The binder, an antibody Fv, covers a cysteine- and glycine-rich loop of a DUF1450 domain-containing protein from Bacillota, along with the neighbouring helices and strands. All structures and binding effects here are computed rather than measured, and may be mistaken.

Target: MEIVICQLTLEALDNNLKEYLTQNCADDTVLVAKCIGCCGECASTYVVLVDGDPVVASSREKLLERLHSL

Starting Fv, numbered sequentially along each chain: VH: EVQLLESGGGLVQPGGSLRLSCAASGFTRSYHTDAWVRQAPGKGLEWVSLLNPYVGKIYYADSVKGRFTISRDNSKNTLFLQMNRLRVEDTAVYFCVRQFFVDFEVRYLWGRGTLVTVSS VL: DIQMTQSPSTLSASVGDRVTMTCRASQTIYSNLAWYQQKPGKAPKLLIYQADTLESGIPSRFSGSGSGTEFTLTISSLQPDDVATYYCQQRYNGFTFGLGTKVEIK

This is the structural model for those sequences.
Amino acid sequence: MEIVICQLTLEALDNNLKEYLTQNCADDTVLVAKCIGCCGECASTYVVLVDGDPVVASSREKLLERLHSL
Amino acid sequence: EVQLLESGGGLVQPGGSLRLSCAASGFTRSYHTDAWVRQAPGKGLEWVSLLNPYVGKIYYADSVKGRFTISRDNSKNTLFLQMNRLRVEDTAVYFCVRQFFVDFEVRYLWGRGTLVTVSS
Amino acid sequence: DIQMTQSPSTLSASVGDRVTMTCRASQTIYSNLAWYQQKPGKAPKLLIYQADTLESGIPSRFSGSGSGTEFTLTISSLQPDDVATYYCQQRYNGFTFGLGTKVEIK
């Protein structure tokens, strides 16, 4: 899977999210984009794109659970 | 080819209502942040409302809160703006704007606009 | 709403001049800022998104910079085709626009 993190999420919500996902999703590609289309919500909500589709969660742990269930 | 086409503009009296439509075609994804932006004659751009389906949030400019309602019918791929209790200062060209992606880069497509005139 | 303050409201310069205009947000918007060009009777045209990223097909004489609350659009060598009104837009919470900077040739 290609997992795309918004740069705003890294700047404003969770600056270690890329490393966290890289370590826990070893078979997936983890990328950072300037914008994923979620506007300012990337500053307060975990939103990533997985192969172009949004995955939303309230925490990094919940996000990982949803990514692993794919 | 991606396309947005607004309709439903026209002349209406103060206190009246109009419903604008924006038909979207040529898009392959279903998740889009959509917006309405307006421009009064000879004036600058003013955002009106935004629908962010990623987190299910809707935003309104202070000038239209309680009077305007944005909605979307995904089965018809159509964005709506219900405008109630219209005022003369609501007179403007209303643009539909849609976010979409090309090669993981966000893009925004603007429609051609539909004119709303509020006068007695 | 996040307020966007643009300055100057009007800018006059000669062809070939380097021109700059600014946009200030009432609270941090990080890098969620876009710049548009609009000519009379036409829809706005996107120039810059995410504060500093040039839209495809836009001449390289346009550039953007800034983050947080203060942002700048620069035209490195003003051309006659650049006569227009320029708007900044925040994309952090809602889509608030500045009031515009009108660029004219002396």

The starting Fv is the first template. One mutant changes Y to R at position 30 and Y to N at position 92 of VL. Y30 rests on target L8 and A12, and Y92 on target L8, G40 and A43. With these mutations, predicted binding is diminished. No reliable pose emerges, perhaps because polar side chains cover this helical surface poorly.

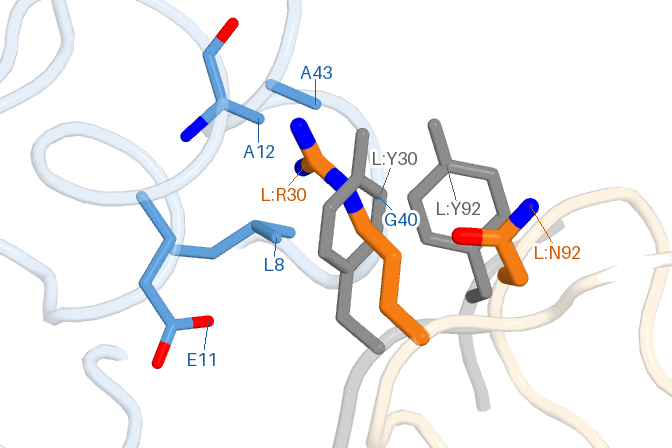
VL Y to R at 30 and Y to N at 92, overlaid on the template pose near target L8, A12 and A43, with old side chains gray, new ones orange and target residues blue. Dashes in these pictures mark polar contacts in a single prediction; a bond that most other predictions lack is treated as absent in the text.

In VH, Y to S at position 31 and F to K at position 101 replace rings touching target P54 and target I36 and L49, respectively. The pair likely makes a looser binder. Its placement is uncertain, and a charge facing I36 and L49 is a plausible cause.

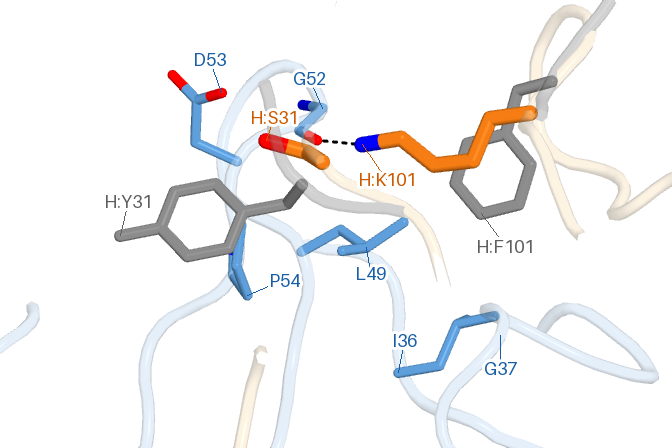
VH Y to S at 31 and F to K at 101, near target I36, L49 and P54.

Another mutant changes Y to I at VH positions 31 and 54. Both tyrosines touch target P54, and Y54 also meets target G37 and C38. This variant shows no predicted gain or loss. I31 only grazes target I36 and L49, but I54 retains C38 and P54, suggesting that aliphatic packing can suffice.

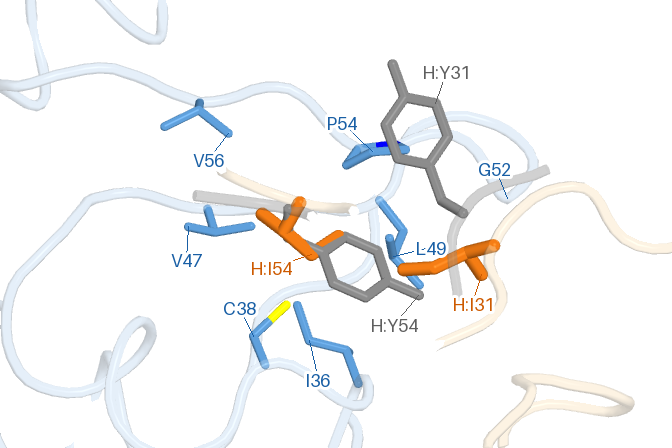
VH Y to I at 31 and 54, near target I36, C38 and P54.

In VH, N to I at position 52 accompanies K to T at position 57. N52 hydrogen-bonds to the target C38 backbone, and K57 forms a salt bridge with target E41. After these mutations, predicted affinity is lower. The pose is unresolved, and neither new side chain could reproduce its predecessor's interaction.

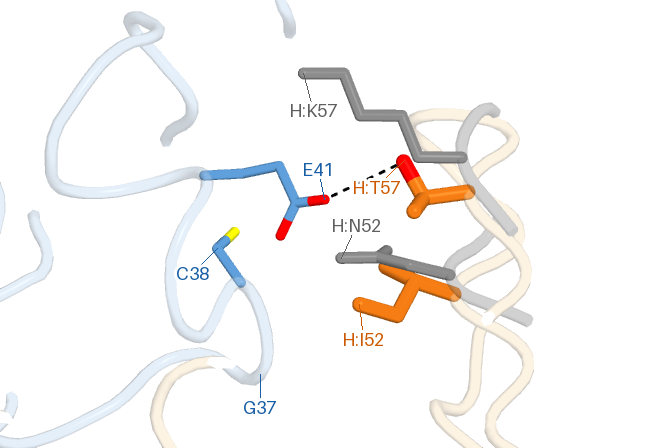
VH N to I at 52 and K to T at 57, near target C38 and E41.

N to V at VH position 52 and Y to E at VL position 30 alter the contacts with the target C38 backbone and with target L8 and A12. They make for a worse binder in the prediction. No dependable pose results; valine lacks a side-chain hydrogen-bond donor, and glutamate may be repelled by target E11.

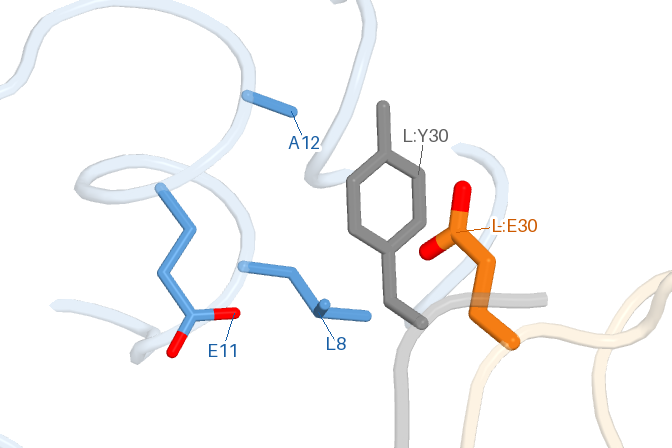
VL Y to E at 30, near target L8, E11 and A12.

In VH, V to G at position 55 and F to D at position 101 replace side chains lying against target E41 and target I36 and L49, respectively. In their presence, modelled binding is diminished. The Fv cannot be placed with confidence, and the nonpolar patch probably disfavors charge of either sign.

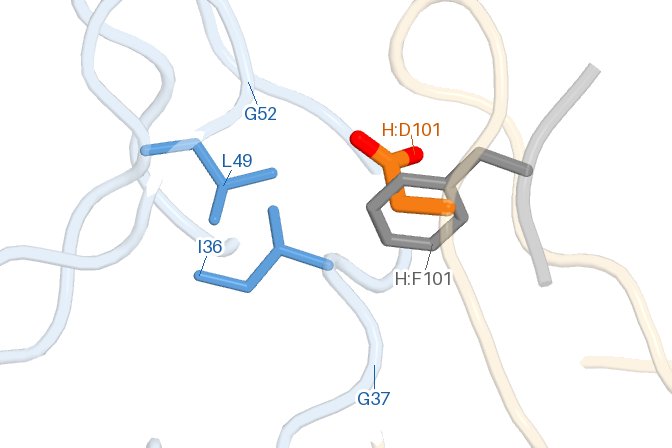
VH F to D at 101, near target I36 and L49.

Y to W at VH position 54 is paired with Y to R at VL position 92. Y54 covers target G37, C38 and P54, and Y92 covers target L8, G40 and A43. The pair is expected to bind neither more tightly nor more loosely. W54 retains only P54 and R92 skims target C39 and G40, while VH V106 gains target I36, which may partly compensate.

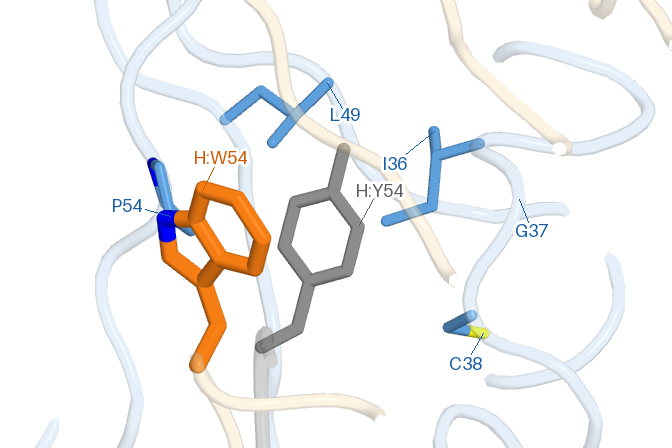
VH Y to W at 54, near target G37, C38 and P54.

S to K at VH position 30 accompanies R to L at VL position 91. S30 has no stable target contact, and R91 only brushes target C39 and G40. This variant is predicted to bind far better and becomes the template. K30 still makes no lasting contact, whereas L91 packs against C39 and forms a backbone hydrogen bond with G40. A nonpolar side chain plausibly seats this loop better, although neither mutation is tested alone.

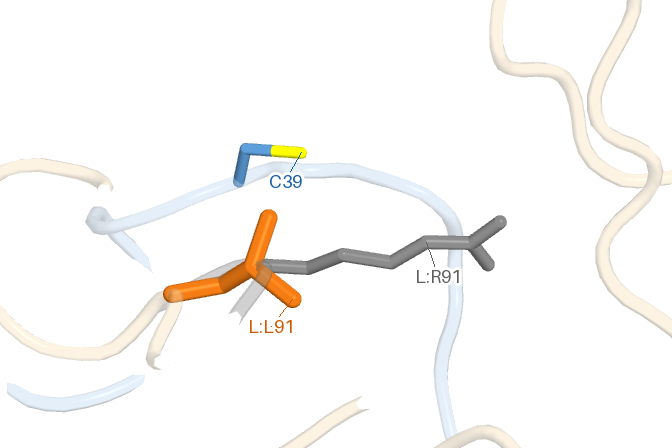
VL R to L at 91, beside target C39.

In VL, Y to F at position 49 and L to T at position 91 alter residues packed against target C35 and C39, respectively. After these mutations, computed affinity is lower. F49 loses steady contact and T91 hardly reaches target C39 and G40, so reduced cover of both cysteines may be responsible.

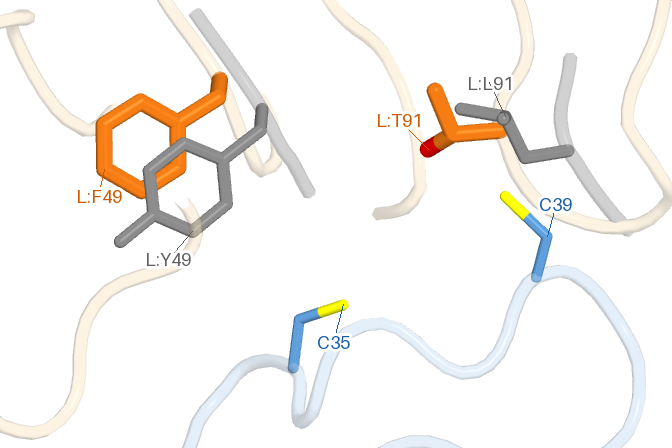
VL Y to F at 49 and L to T at 91, near target C35 and C39.

Q to L at VH position 99 comes with Y to F at VL position 92. In this template, Q99 touches target G37 and Y92 touches target A43. The mutations make for a better predicted binder, and both are carried forward. L99 only skims target C39, while F92 spans target L8, G40 and A43, a largely nonpolar patch that may suit a ring without a hydroxyl.

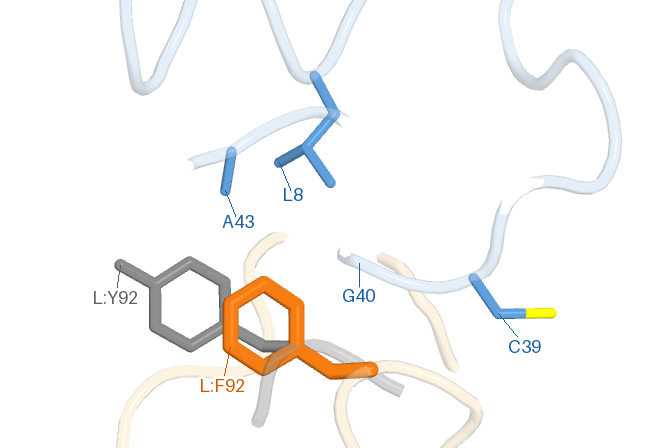
VL Y to F at 92, near target L8, G40 and A43.

In VH, Y to F at position 31 joins F to G at position 101. Y31 touches target P54, and F101 now covers target A33, C35, I36 and L49. With these mutations, predicted binding is greatly diminished. F31 keeps its contact, but G101 scarcely meets I36, and VH F104 and V106 lose contacts too. The missing ring probably leaves a hydrophobic cluster unsupported.

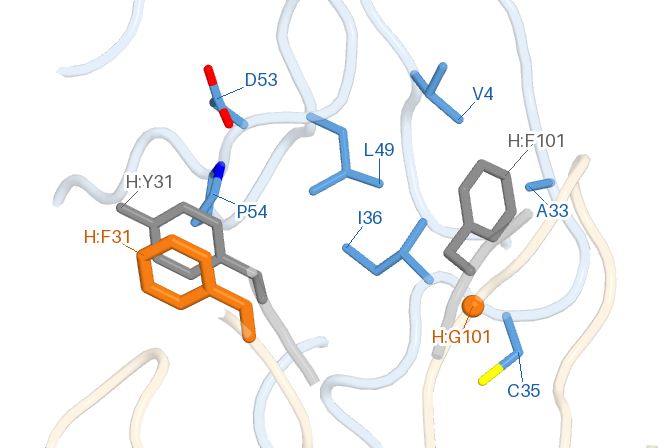
VH Y to F at 31 and F to G at 101, near target C35, I36, L49 and P54.

Y to H at VH position 54 and F to Y at VH position 101 change the rings covering target G37, C38, L49 and P54 and target A33, C35, I36 and L49, respectively. The pair likely makes a looser binder. H54 touches the target only lightly, Y101 loses C35, and VH F104 loses target V4, V32 and A33. More polar rings may fit this surface less well.

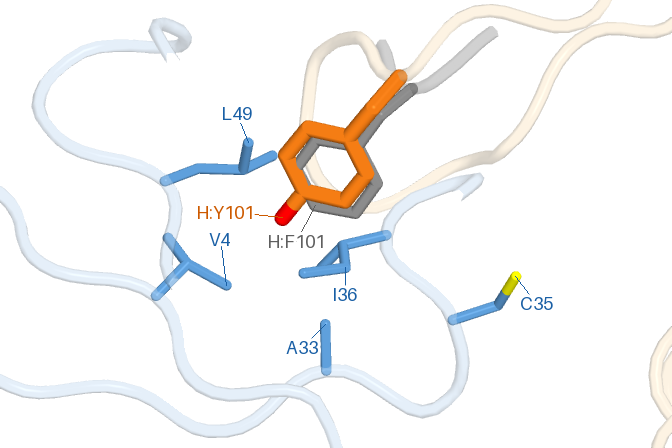
VH F to Y at 101, near target A33, C35, I36 and L49.

F to Y at VH position 104 accompanies Y to L at VL position 30. F104 lies on target V4, L31, V32 and A33, and Y30 on target L8, E11 and A12. This variant is predicted to bind worse and is dropped. Y104 hydrogen-bonds to target E2 but keeps only L31 of its former partners, and L30 loses E11. The new bond apparently does not repay the lost packing.

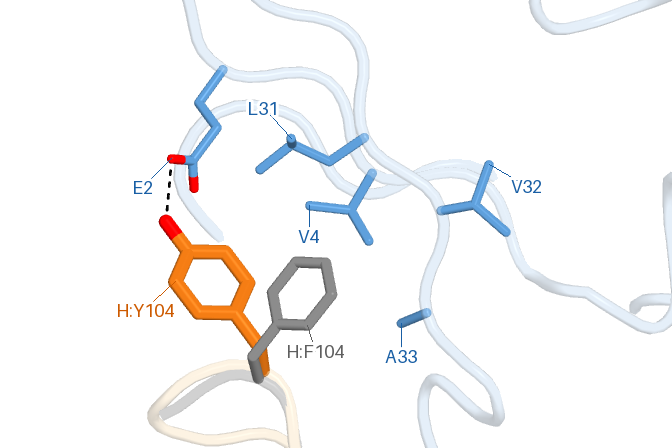
VH F to Y at 104, near target E2, V4, L31 and A33.

In VH, P to L at position 53 is combined with V to L at position 106. P53 has no stable target contact, while V106 touches target C35, I36 and G37. After these mutations, predicted affinity is higher, and the mutant becomes the template. L53 makes no steady contact and L106 retains only C35, so their own contacts do not explain the gain. It may be indirect, as VH V55, K57 and F101 gain packing on target V56, E41 and V4, respectively.

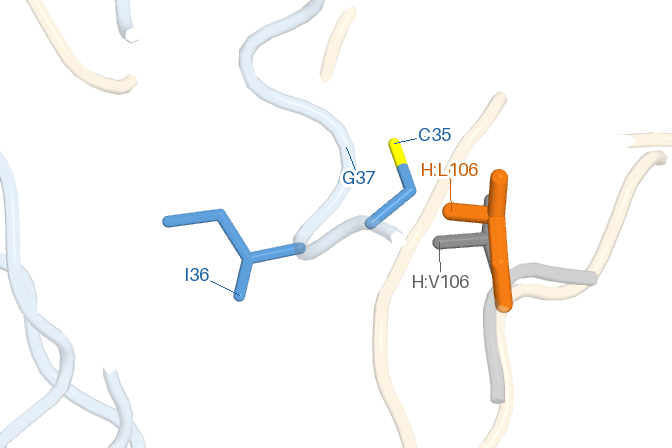
VH V to L at 106, near target C35, I36 and G37.

In VL, Y to E at position 30 joins L to D at position 91. Y30 covers target L8, E11 and A12, and L91 has a backbone hydrogen bond with target G40. They make for a worse binder in the model. D91 keeps that bond and packs on target C39, whereas E30 retains only L8 and sits close to E11, suggesting charge repulsion.

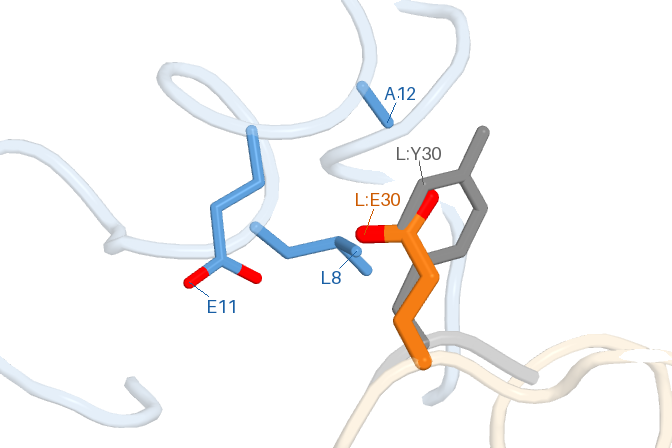
VL Y to E at 30, facing target L8, E11 and A12.

In VH, K to R at position 57 accompanies L to H at position 99. K57 pairs with target E41, and L99 grazes target C39. In their presence, predicted binding appears unaffected. R57 preserves the salt bridge and H99 remains marginal, which probably explains the tolerance, although VH Y54 loses a hydrogen bond to the target I36 backbone.

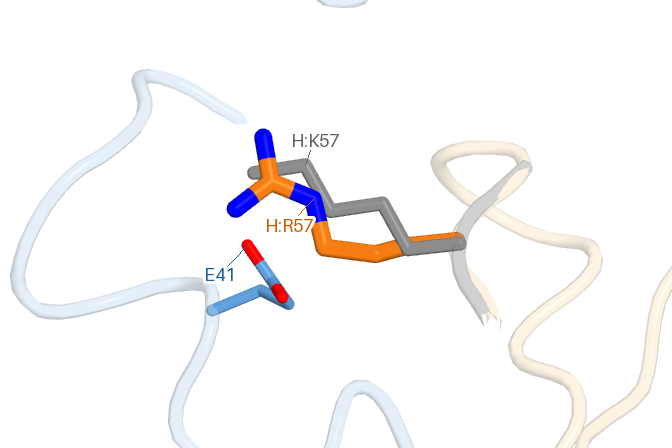
VH K to R at 57, beside target E41.

In VL, N to G at position 32 comes with T to N at position 53. N32 lightly touches target L8, and T53 hydrogen-bonds to target K34. The pair likely makes a looser binder. G32 remains peripheral, and N53 meets K34 without the hydrogen bond. VL L91 also loses its bond to target G40, and new bonds from VL S31 to target E11 apparently fail to compensate.

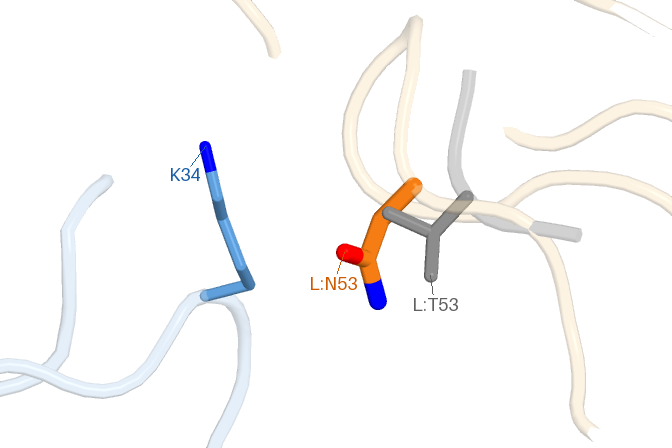
VL T to N at 53, beside target K34.

The best design overall carries K30, L53, L99 and L106 in VH, and L91 and F92 in VL. It is predicted to bind far better than the starting Fv, with moderate confidence in the modelled interface.

Final Fv: VH: EVQLLESGGGLVQPGGSLRLSCAASGFTRKYHTDAWVRQAPGKGLEWVSLLNLYVGKIYYADSVKGRFTISRDNSKNTLFLQMNRLRVEDTAVYFCVRLFFVDFELRYLWGRGTLVTVSS VL: DIQMTQSPSTLSASVGDRVTMTCRASQTIYSNLAWYQQKPGKAPKLLIYQADTLESGIPSRFSGSGSGTEFTLTISSLQPDDVATYYCQQLFNGFTFGLGTKVEIK

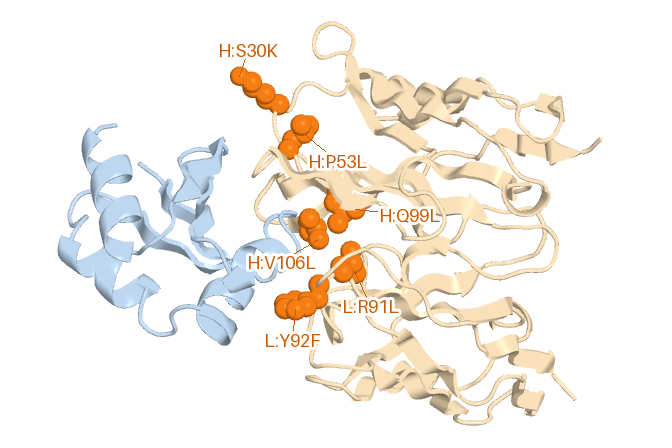
The final complex, with the target pale blue, the binder pale orange and side chains that differ from the start as orange spheres.

Because every mutant pairs two mutations, preferences at single positions remain inferences. The predictions favor phenylalanines at VH 101 and 104 over the hydrophobic patch formed by target V4, L31, A33, C35, I36 and L49. They also favor leucine at VL 91 beside target C39 and G40, and phenylalanine at VL 92 and tyrosine at VL 30 against the helical surface around target L8. Polar anchors complete the favored interface: asparagine at VH 52 for the target C38 backbone, lysine or arginine at VH 57 for target E41, and aspartate at VL 52 with threonine at VL 53 for target K34. VH 31, 54 and 99 tolerate some variation. The predictions argue against charge or glycine at VH 101, added hydroxyls on the two VH phenylalanines, aliphatic replacements for VH N52, and an acidic side chain facing target E11.